# Nanobody edits against an Opitutae transcriptional repressor

The target was a transcriptional repressor from Opitutae, possibly a single domain of it.

Target sequence: MQLEPQYKELLNNALELSGQRATKQREHIYALLLQKRNHPTAEEVYVRAKEDMPTISLATVYNCLEALAETKLIRQVNFEREPTRYCPNLTKHAHFYCRESGEIVDVDLSDKLLDELMKVLPAGFTAKHIEISYDGACNDCHD

Starting nanobody, numbered sequentially along the chain: EVQLVESGGGVVQPGGSLRLSCVASRIPVRLYHMAWYRQTPGNQRDWLATIDIFGKLTYADSVKGRFTVSRDNAKNTVYLQMNSLRPEDTALYYCRDDTFDYWGQGTLVTVSS

Computed backbone of the complex, before any changes:
């Protein structure tokens, strides 16, 4: 488990705010997500986690991912008929799902664009969250 | 609980300057996306400026060149320096943590016409 100091401080603060304990398993799972940003499923995280933690269970991986998502340090990425995937990217972005490869790519969104999108809402509507997803094809789906 | 407390609002003449402060509790401002918004009665909040966790600064076109966001990590405070103020800048100004979606109570800026 090799978190850079800034991310370790962020993780510890976010867990504390959510009333959760920092554990070696949670730190390791967060580090794996940051190291390779390929939007893994819980099972894909589990396979990677077992390389360094041979006794870790899939249930523990799910619990770690749920704890991290509750802190909002990672985001659940859902596409129809697909298992939940996880994204540690804290920048404002959309997700592009490539139907051919099954890969998900982050697409940066500006604050200006998001501000404009929030203003499309009818008068009297208030949104707490906007999520933008693309579902399509590309010849070279990778980060 | 996370608290964001804005201050520094007041009444100023057109062309004047004000510096707004946002003091955060329980979150280090250097680790979160921090932003300033403003709101006039009957309208939605408008995004003005962001300082992200990497220190990148972005601004809305309406304030670019006139407003500057910054932070002081030792005081756990985010600032909005507002120069060349105009009557249309009159609004309630909010500090926001974009990471956890926490808002302050706002500080009122009035630019007399």
């Amino acid at each position: 488990m090799q978190l850079e100091p800034q991310y370790k401080e962020l993780l510890n603060n976010a867990l504390e705010l959510s009333g959760q304990r920092a554990t070696k398993q949670r730190e390791h799972i967060y580090a794996l997500l940051l190291q390779k940003r390929n939007h893994p499923t819980a099972e894909e995280v589990y396979v990677r986690a077992k390389e360094d933690m041979p006794t870790i269970s899939l249930a523990t991986v799910y619990n770690c991912l749920e704890a991290l998502a509750e802190t909002k340090l990672i985001r659940q990425v859902n596409f129809e008929r697909e298992p939940t995937r996880y994204c540690p990217n804290l920048t404002k972005h959309a997700h592009f799902y490539c139907r051919e490869s099954g890969e998900i790519v982050d697409v940066d969104l500006s604050d200006k664009l998001l501000d404009e999108l929030m203003k499309v809402l009818p008068a009297g509507f208030t949104a707490k969250h906007i999520e933008i997803s693309y579902d399509g094809a590309c010849n070279d789906c990778h980060d | 609980e996370v608290q964001l407390v804005e201050s520094g609002g007041g009444v100023v003449q057109p062309g004047g300057s004000l510096r707004l402060s946002c003091v955060a509790s329980r979150i280090p401002v250097r680790l979160y996306h921090m932003a300033w918004y403003r709101q006039t009665p009957g309208n939605q909040r408008d995004w003005l400026a962001t300082i992200d966790i990497f220190g990148k600064l972005t601004y809305a076109d309406s304030v670019k060149g006139r407003f500057t966001v910054s932070r002081d990590n030792a005081k756990n405070t985010v600032y909005l320096q507002m120069n060349s103020l105009r009557p249309e800048d009159t609004a309630l100004y909010y500090c926001r943590d974009d990471t956890f979606d926490y808002w302050g109570q706002g500080t009122l800026v009035t630019v007399s016409s």

All structures and binding outcomes here were computed, and none was measured in an experiment.

## I27E

The binder's I27, in CDR1, lightly brushed target N13 and L17. With I27E, predicted binding deteriorated, and the starting design remained the running best. The glutamate grazed only N13, suggesting that a charged side chain was a poor neighbour for the nonpolar L17.

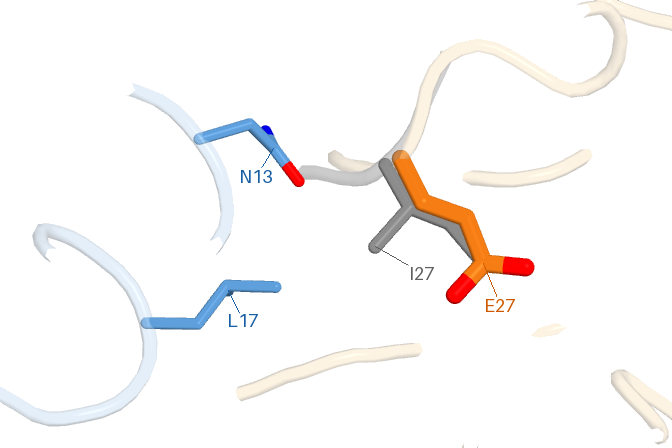
I27E beside target N13 and L17, with the old side chain gray, the new one orange and target residues blue. In every panel, a dashed line is a polar contact in that particular model; only those that persist from model to model count as bonds in the text.

## Y32H + T58R

In CDR1, Y32 rested on target L10 and hydrogen-bonded to N13, while T58 in CDR2 hydrogen-bonded to target D111. Y32H + T58R was predicted to bring little change from the running best and was not kept. The histidine only skimmed L10, but the arginine formed a salt bridge with D111, so a loss and a gain may have cancelled.

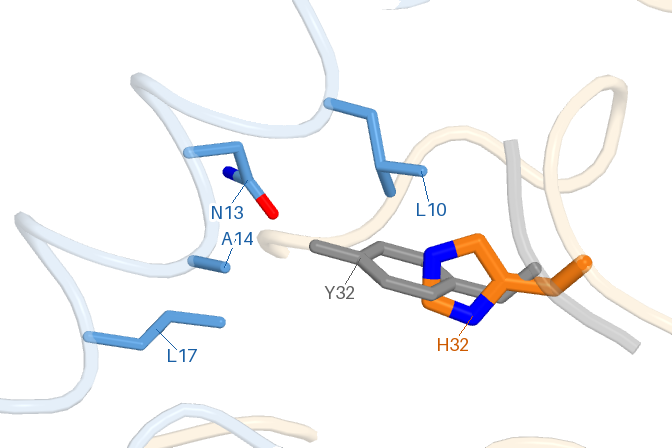
Y32H with target L10, N13, A14 and L17.

## R26S + D101P

R26 in CDR1 lay against target L17 and made a backbone hydrogen bond to N13, while D101 in CDR3 grazed target K128. The prediction for R26S + D101P was worse binding, and both edits were dropped. The proline still grazed K128, but the serine lost the N13 bond and scarcely reached L17. Binder L31 also came off target Q6. A loosened CDR1 could explain this, though proline may also have strained CDR3.

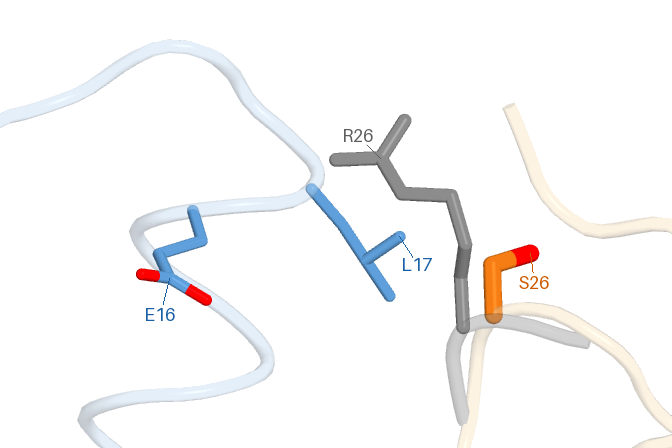
R26S with target E16 and L17.

## L31Y + H33L

In CDR1, L31 sat against target Q6, E9 and L10, and H33 leaned on target L90 and hydrogen-bonded to its backbone. The binder with L31Y + H33L was predicted to be far weaker than the running best and was discarded. It could not be placed reliably on the target. Crowding by tyrosine and the loss of histidine's polar ring were both plausible causes.

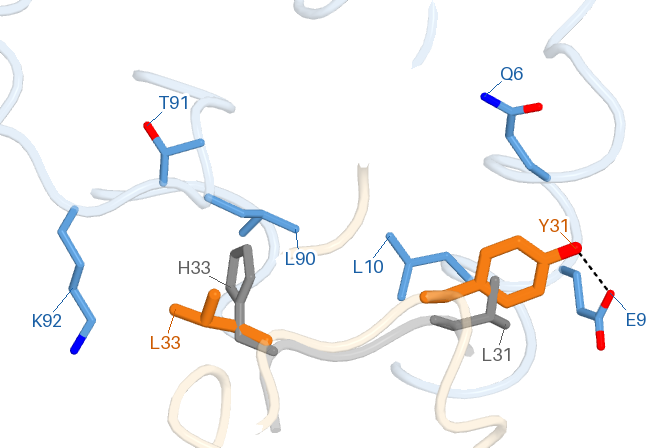
L31Y + H33L with target Q6, E9, L10, L90, T91 and K92.

## R26Y + R30L

Binder R26 contacted target N13 and L17, and R30, also in CDR1, formed a salt bridge with target E9. Modelled with the target, the R26Y + R30L design seemed a much weaker binder and was set aside. The tyrosine hardly met L17 and the leucine found no lasting partner, although binder D101 settled against target K128. Weakening both attachments to the target's first helix probably caused the decline.

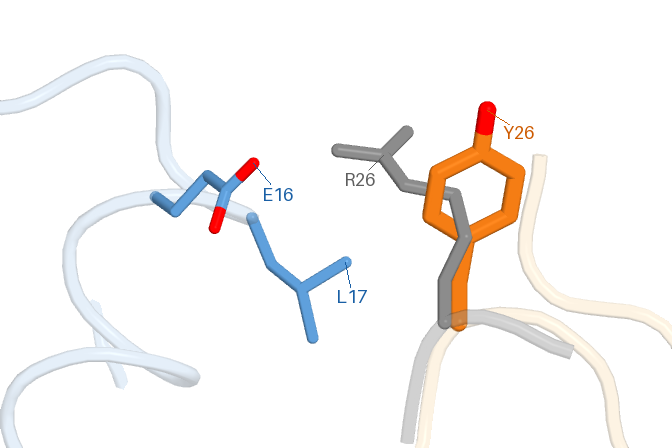
R26Y with target E16 and L17.

## P28H + F100R

P28 in CDR1 brushed target E9 and N13, and F100 in CDR3 rested on target K72. With P28H + F100R, predicted binding deteriorated sharply, and neither edit was retained. No dependable binding arrangement emerged. Arginine may have been repelled by K72, or CDR1 may have needed proline for its shape.

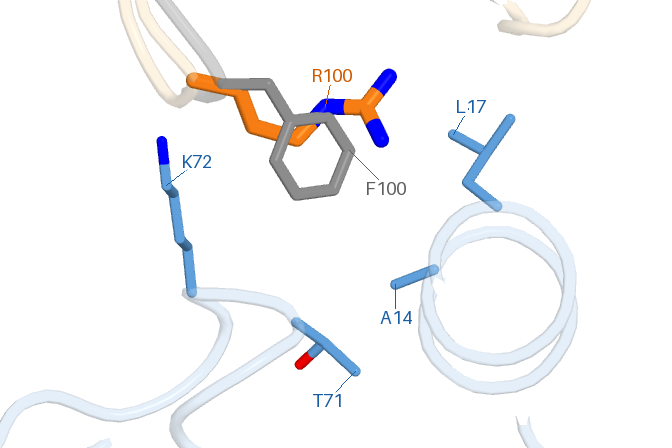
F100R, with the variant laid onto the earlier design's pose, beside target A14, L17, T71 and K72.

## T58P

The binder's T58 hydrogen-bonded to target D111. T58P was a predicted improvement and became the running best. Proline gave up that bond and only grazed D111, while binder F54 came to rest on target T91. The bond therefore appeared dispensable, and CDR2 may have settled into a better fit.

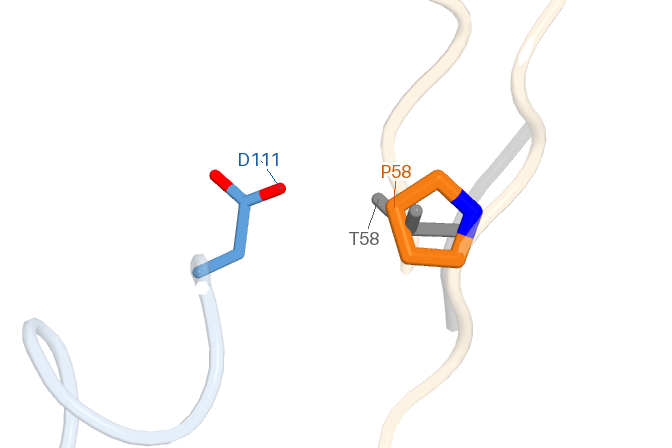
T58P with target D111.

## L31N

Binder L31 nestled against target Q6, E9 and L10. For L31N, the prediction was worse binding, so leucine stayed. Asparagine made only glancing contact with those residues, probably because its polar amide covered the surface around L10 poorly.

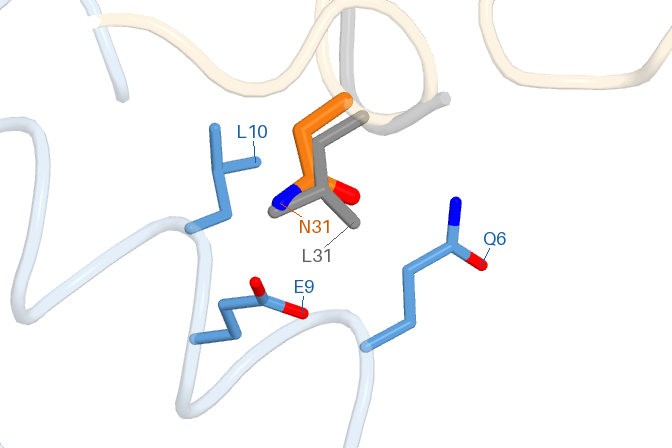
L31N with target Q6, E9 and L10.

## L31F

L31F put an aromatic ring in place of the same leucine, next to target Q6, E9 and L10. This binder was computed to be weaker than the running best and was not kept. Phenylalanine lay against the same residues, so the contacts did not explain the loss. Shape may have mattered as well as hydrophobicity.

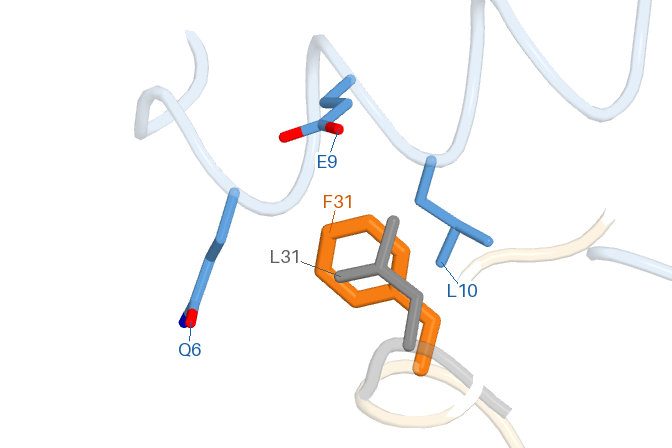
L31F with target Q6, E9 and L10.

## D101G

The binder's D101 had only marginal contact with target K128. In the modelled complex, the D101G design seemed about equal to the running best and was not adopted. Glycine had no consistent partner, suggesting that the aspartate's charge had contributed little.

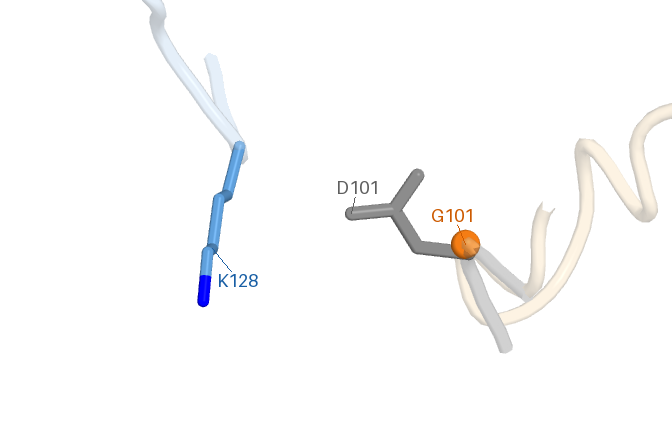
D101G with target K128.

## T99D

T99 in CDR3 just reached target L90. With T99D, predicted binding fell steeply, and threonine was retained. The design had no reliable placement, leaving no contacts to interpret. An added charge beside the hydrophobic L90 and the binder's own acidic D98 may have been costly.

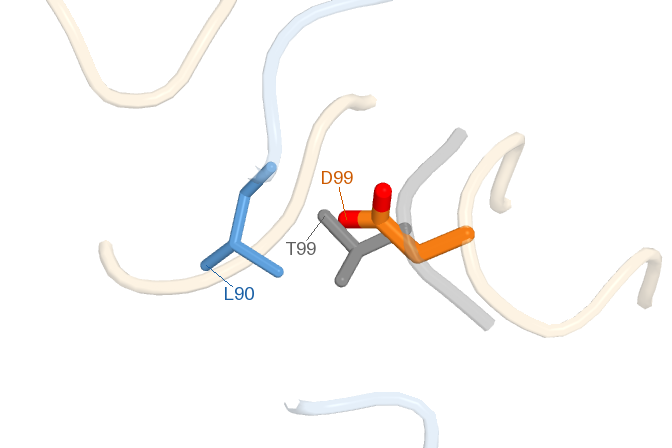
T99D with target L90.

## L31S + Y32L

Binder L31 covered target Q6, E9 and L10, while Y32 leaned on L10 and hydrogen-bonded to target N13. L31S + Y32L was a predicted regression from the running best and was dropped. Serine held only L10, and the new leucine made no stable contact. Binder R26 lost its N13 bond, binder I27 settled onto target N13 and L17, and binder F100 traded target K72 for A14. The smaller side chains apparently let the loops shift to a poorer fit.

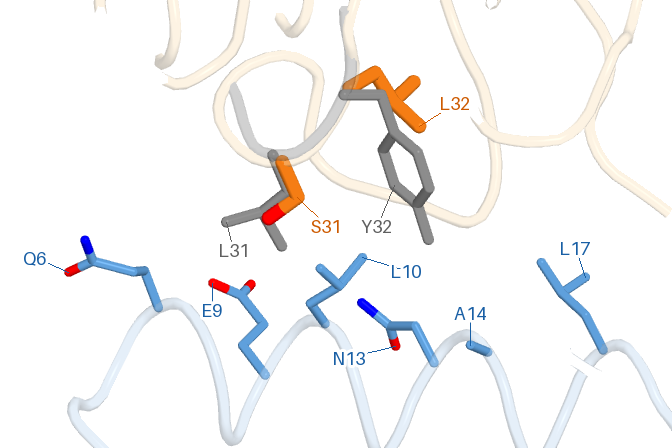
L31S + Y32L with target Q6, E9, L10, N13, A14 and L17.

## R30Y + I53F

Binder R30 formed a salt bridge with target E9, whereas I53 in CDR2 had no regular partner. The prediction for R30Y + I53F was better binding, making it the running best. Tyrosine lay against E9 and hydrogen-bonded to it. Phenylalanine contacted target Q6, Y7, L10 and L90, with a backbone hydrogen bond to Q6, and binder F54 also reached L90. Covering this partly hydrophobic patch plausibly helped, although neither edit was tested alone.

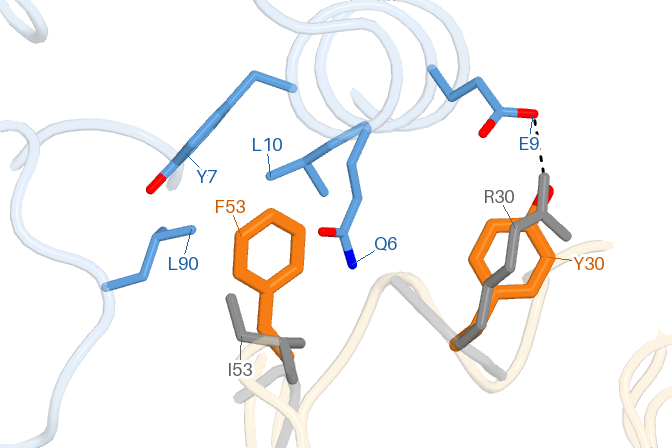
R30Y + I53F with target Q6, Y7, E9, L10 and L90.

## T50S + F100M

T50 in CDR2 hydrogen-bonded to target D111, and binder F100 now lay against target T71 and K72. The binder with T50S + F100M was predicted to be stronger than the running best and replaced it. Serine preserved the D111 bond, and methionine retained only K72. Binder H33 switched its hydrogen bond from the target's L90 backbone to D111 and leaned on target K92, while binder D98 no longer sat close to the like-charged D111. This polar rearrangement may explain the gain, which could not be assigned to either edit.

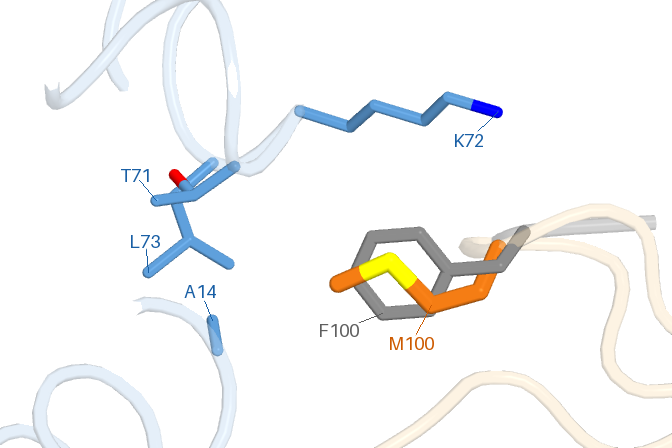
F100M with target A14, T71, K72 and L73.

## P58S + D101N

Binder P58 skimmed target D111, and binder D101 skimmed target K72 and K128. When modelled, P58S + D101N seemed to bind much like the running best and was not carried forward. The light contacts persisted, though binder D98 moved back near D111. Both positions appeared to tolerate small, neutral polar residues.

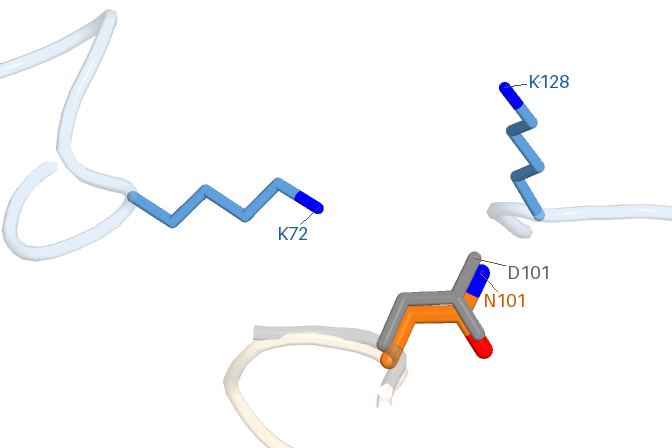
D101N with target K72 and K128.

## L31N + P58E

Binder L31 now rested on target E9 and L10, and binder P58 brushed target D111. With L31N + P58E, predicted binding deteriorated greatly, and the pair was discarded. Asparagine held only L10, and binder R26 and Y32 lost their hydrogen bonds to target N13. Glutamate pressed against target S110 and D111 and bonded to the backbone of D111 and K112, but both it and binder D98 sat near D111's negative charge. Repulsion may have compounded the penalty seen earlier for L31N alone.

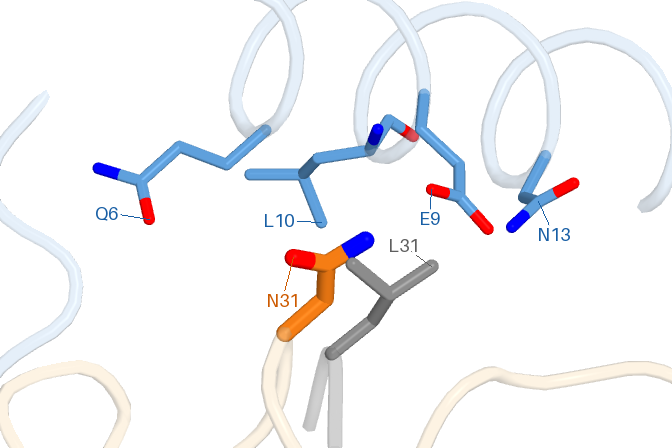
L31N with target Q6, E9, L10 and N13.

## Y30S + F53Y

Binder Y30 engaged target Q6 and E9, and binder F53 covered target Q6, Y7, L10 and L90. Y30S + F53Y was a large predicted step back from the running best and was rejected. Serine had no lasting contact, and the new tyrosine merely grazed Y7. Packing against target N13, L17 and K119 also diminished. Serine was probably too short to reach E9, and the added hydroxyl at 53 may have fitted the patch poorly.

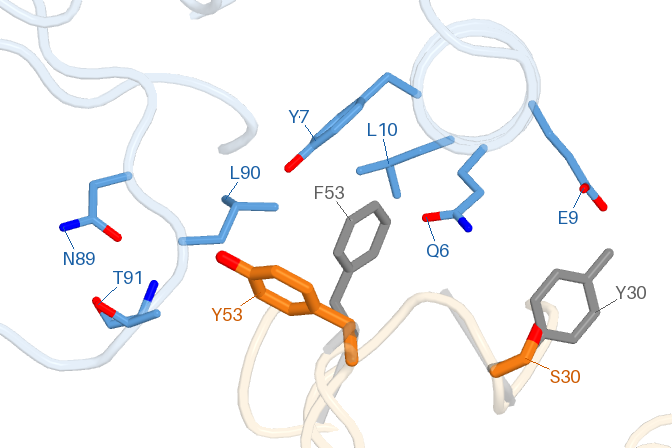
Y30S + F53Y with target Q6, Y7, E9, L10, N89, L90 and T91.

## S50N

The binder's S50 hydrogen-bonded to target D111. For S50N, the prediction was worse binding, so serine stayed. Asparagine also bonded to D111, but binder H33 lost its own bond there and binder D98 again approached that acid. The larger amide likely disturbed the surrounding polar network.

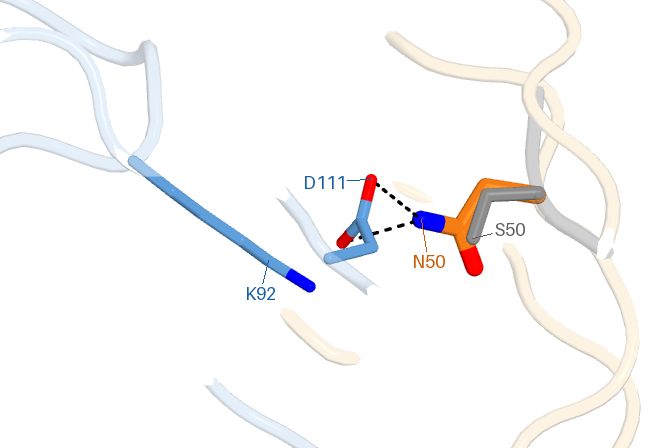
S50N with target K92 and D111.

## The final design

The best design carried R30Y + T50S + I53F + T58P + F100M. It was predicted to bind far better than the starting nanobody, with a confidently modelled interface.

Final sequence: EVQLVESGGGVVQPGGSLRLSCVASRIPVYLYHMAWYRQTPGNQRDWLASIDFFGKLPYADSVKGRFTVSRDNAKNTVYLQMNSLRPEDTALYYCRDDTMDYWGQGTLVTVSS

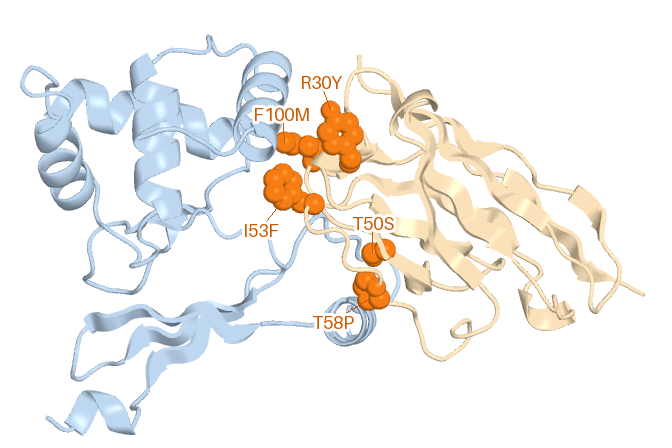
The final complex, with the target pale blue, the binder pale orange and side chains that differ from the start as orange spheres.

## What the predictions favored

Along the target's first helix, from Q6 to L17, the predictions favored close packing backed by hydrogen bonds. Binder position 31 did better with leucine than with asparagine or phenylalanine, while binder R26 and Y32 supplied bonds to target N13. Tyrosine at 30 and phenylalanine at 53 were favored as a pair, one engaging target E9 and the other the patch around Y7, L10 and L90.

Around target K92 and D111, the preference was for a compact polar network, with serine at binder position 50 and histidine at 33 bonding to D111, and aspartate at 98 pairing with K92. Position 58 suited proline and seemed to tolerate serine, methionine at 100 lay against target K72, and position 101 needed no charge. The unedited framework also contributed: W47 covered target D111, K112 and D115, while binder D46 and D61 formed salt bridges with target K119 and K112, respectively.

The predictions argued against acids at binder positions 27 and 99 and asparagine at 50. Less certainly, because the evidence came from paired edits, they also disfavored glutamate at 58, arginine at 100, and replacing R26, H33 or the Y30 and F53 pair.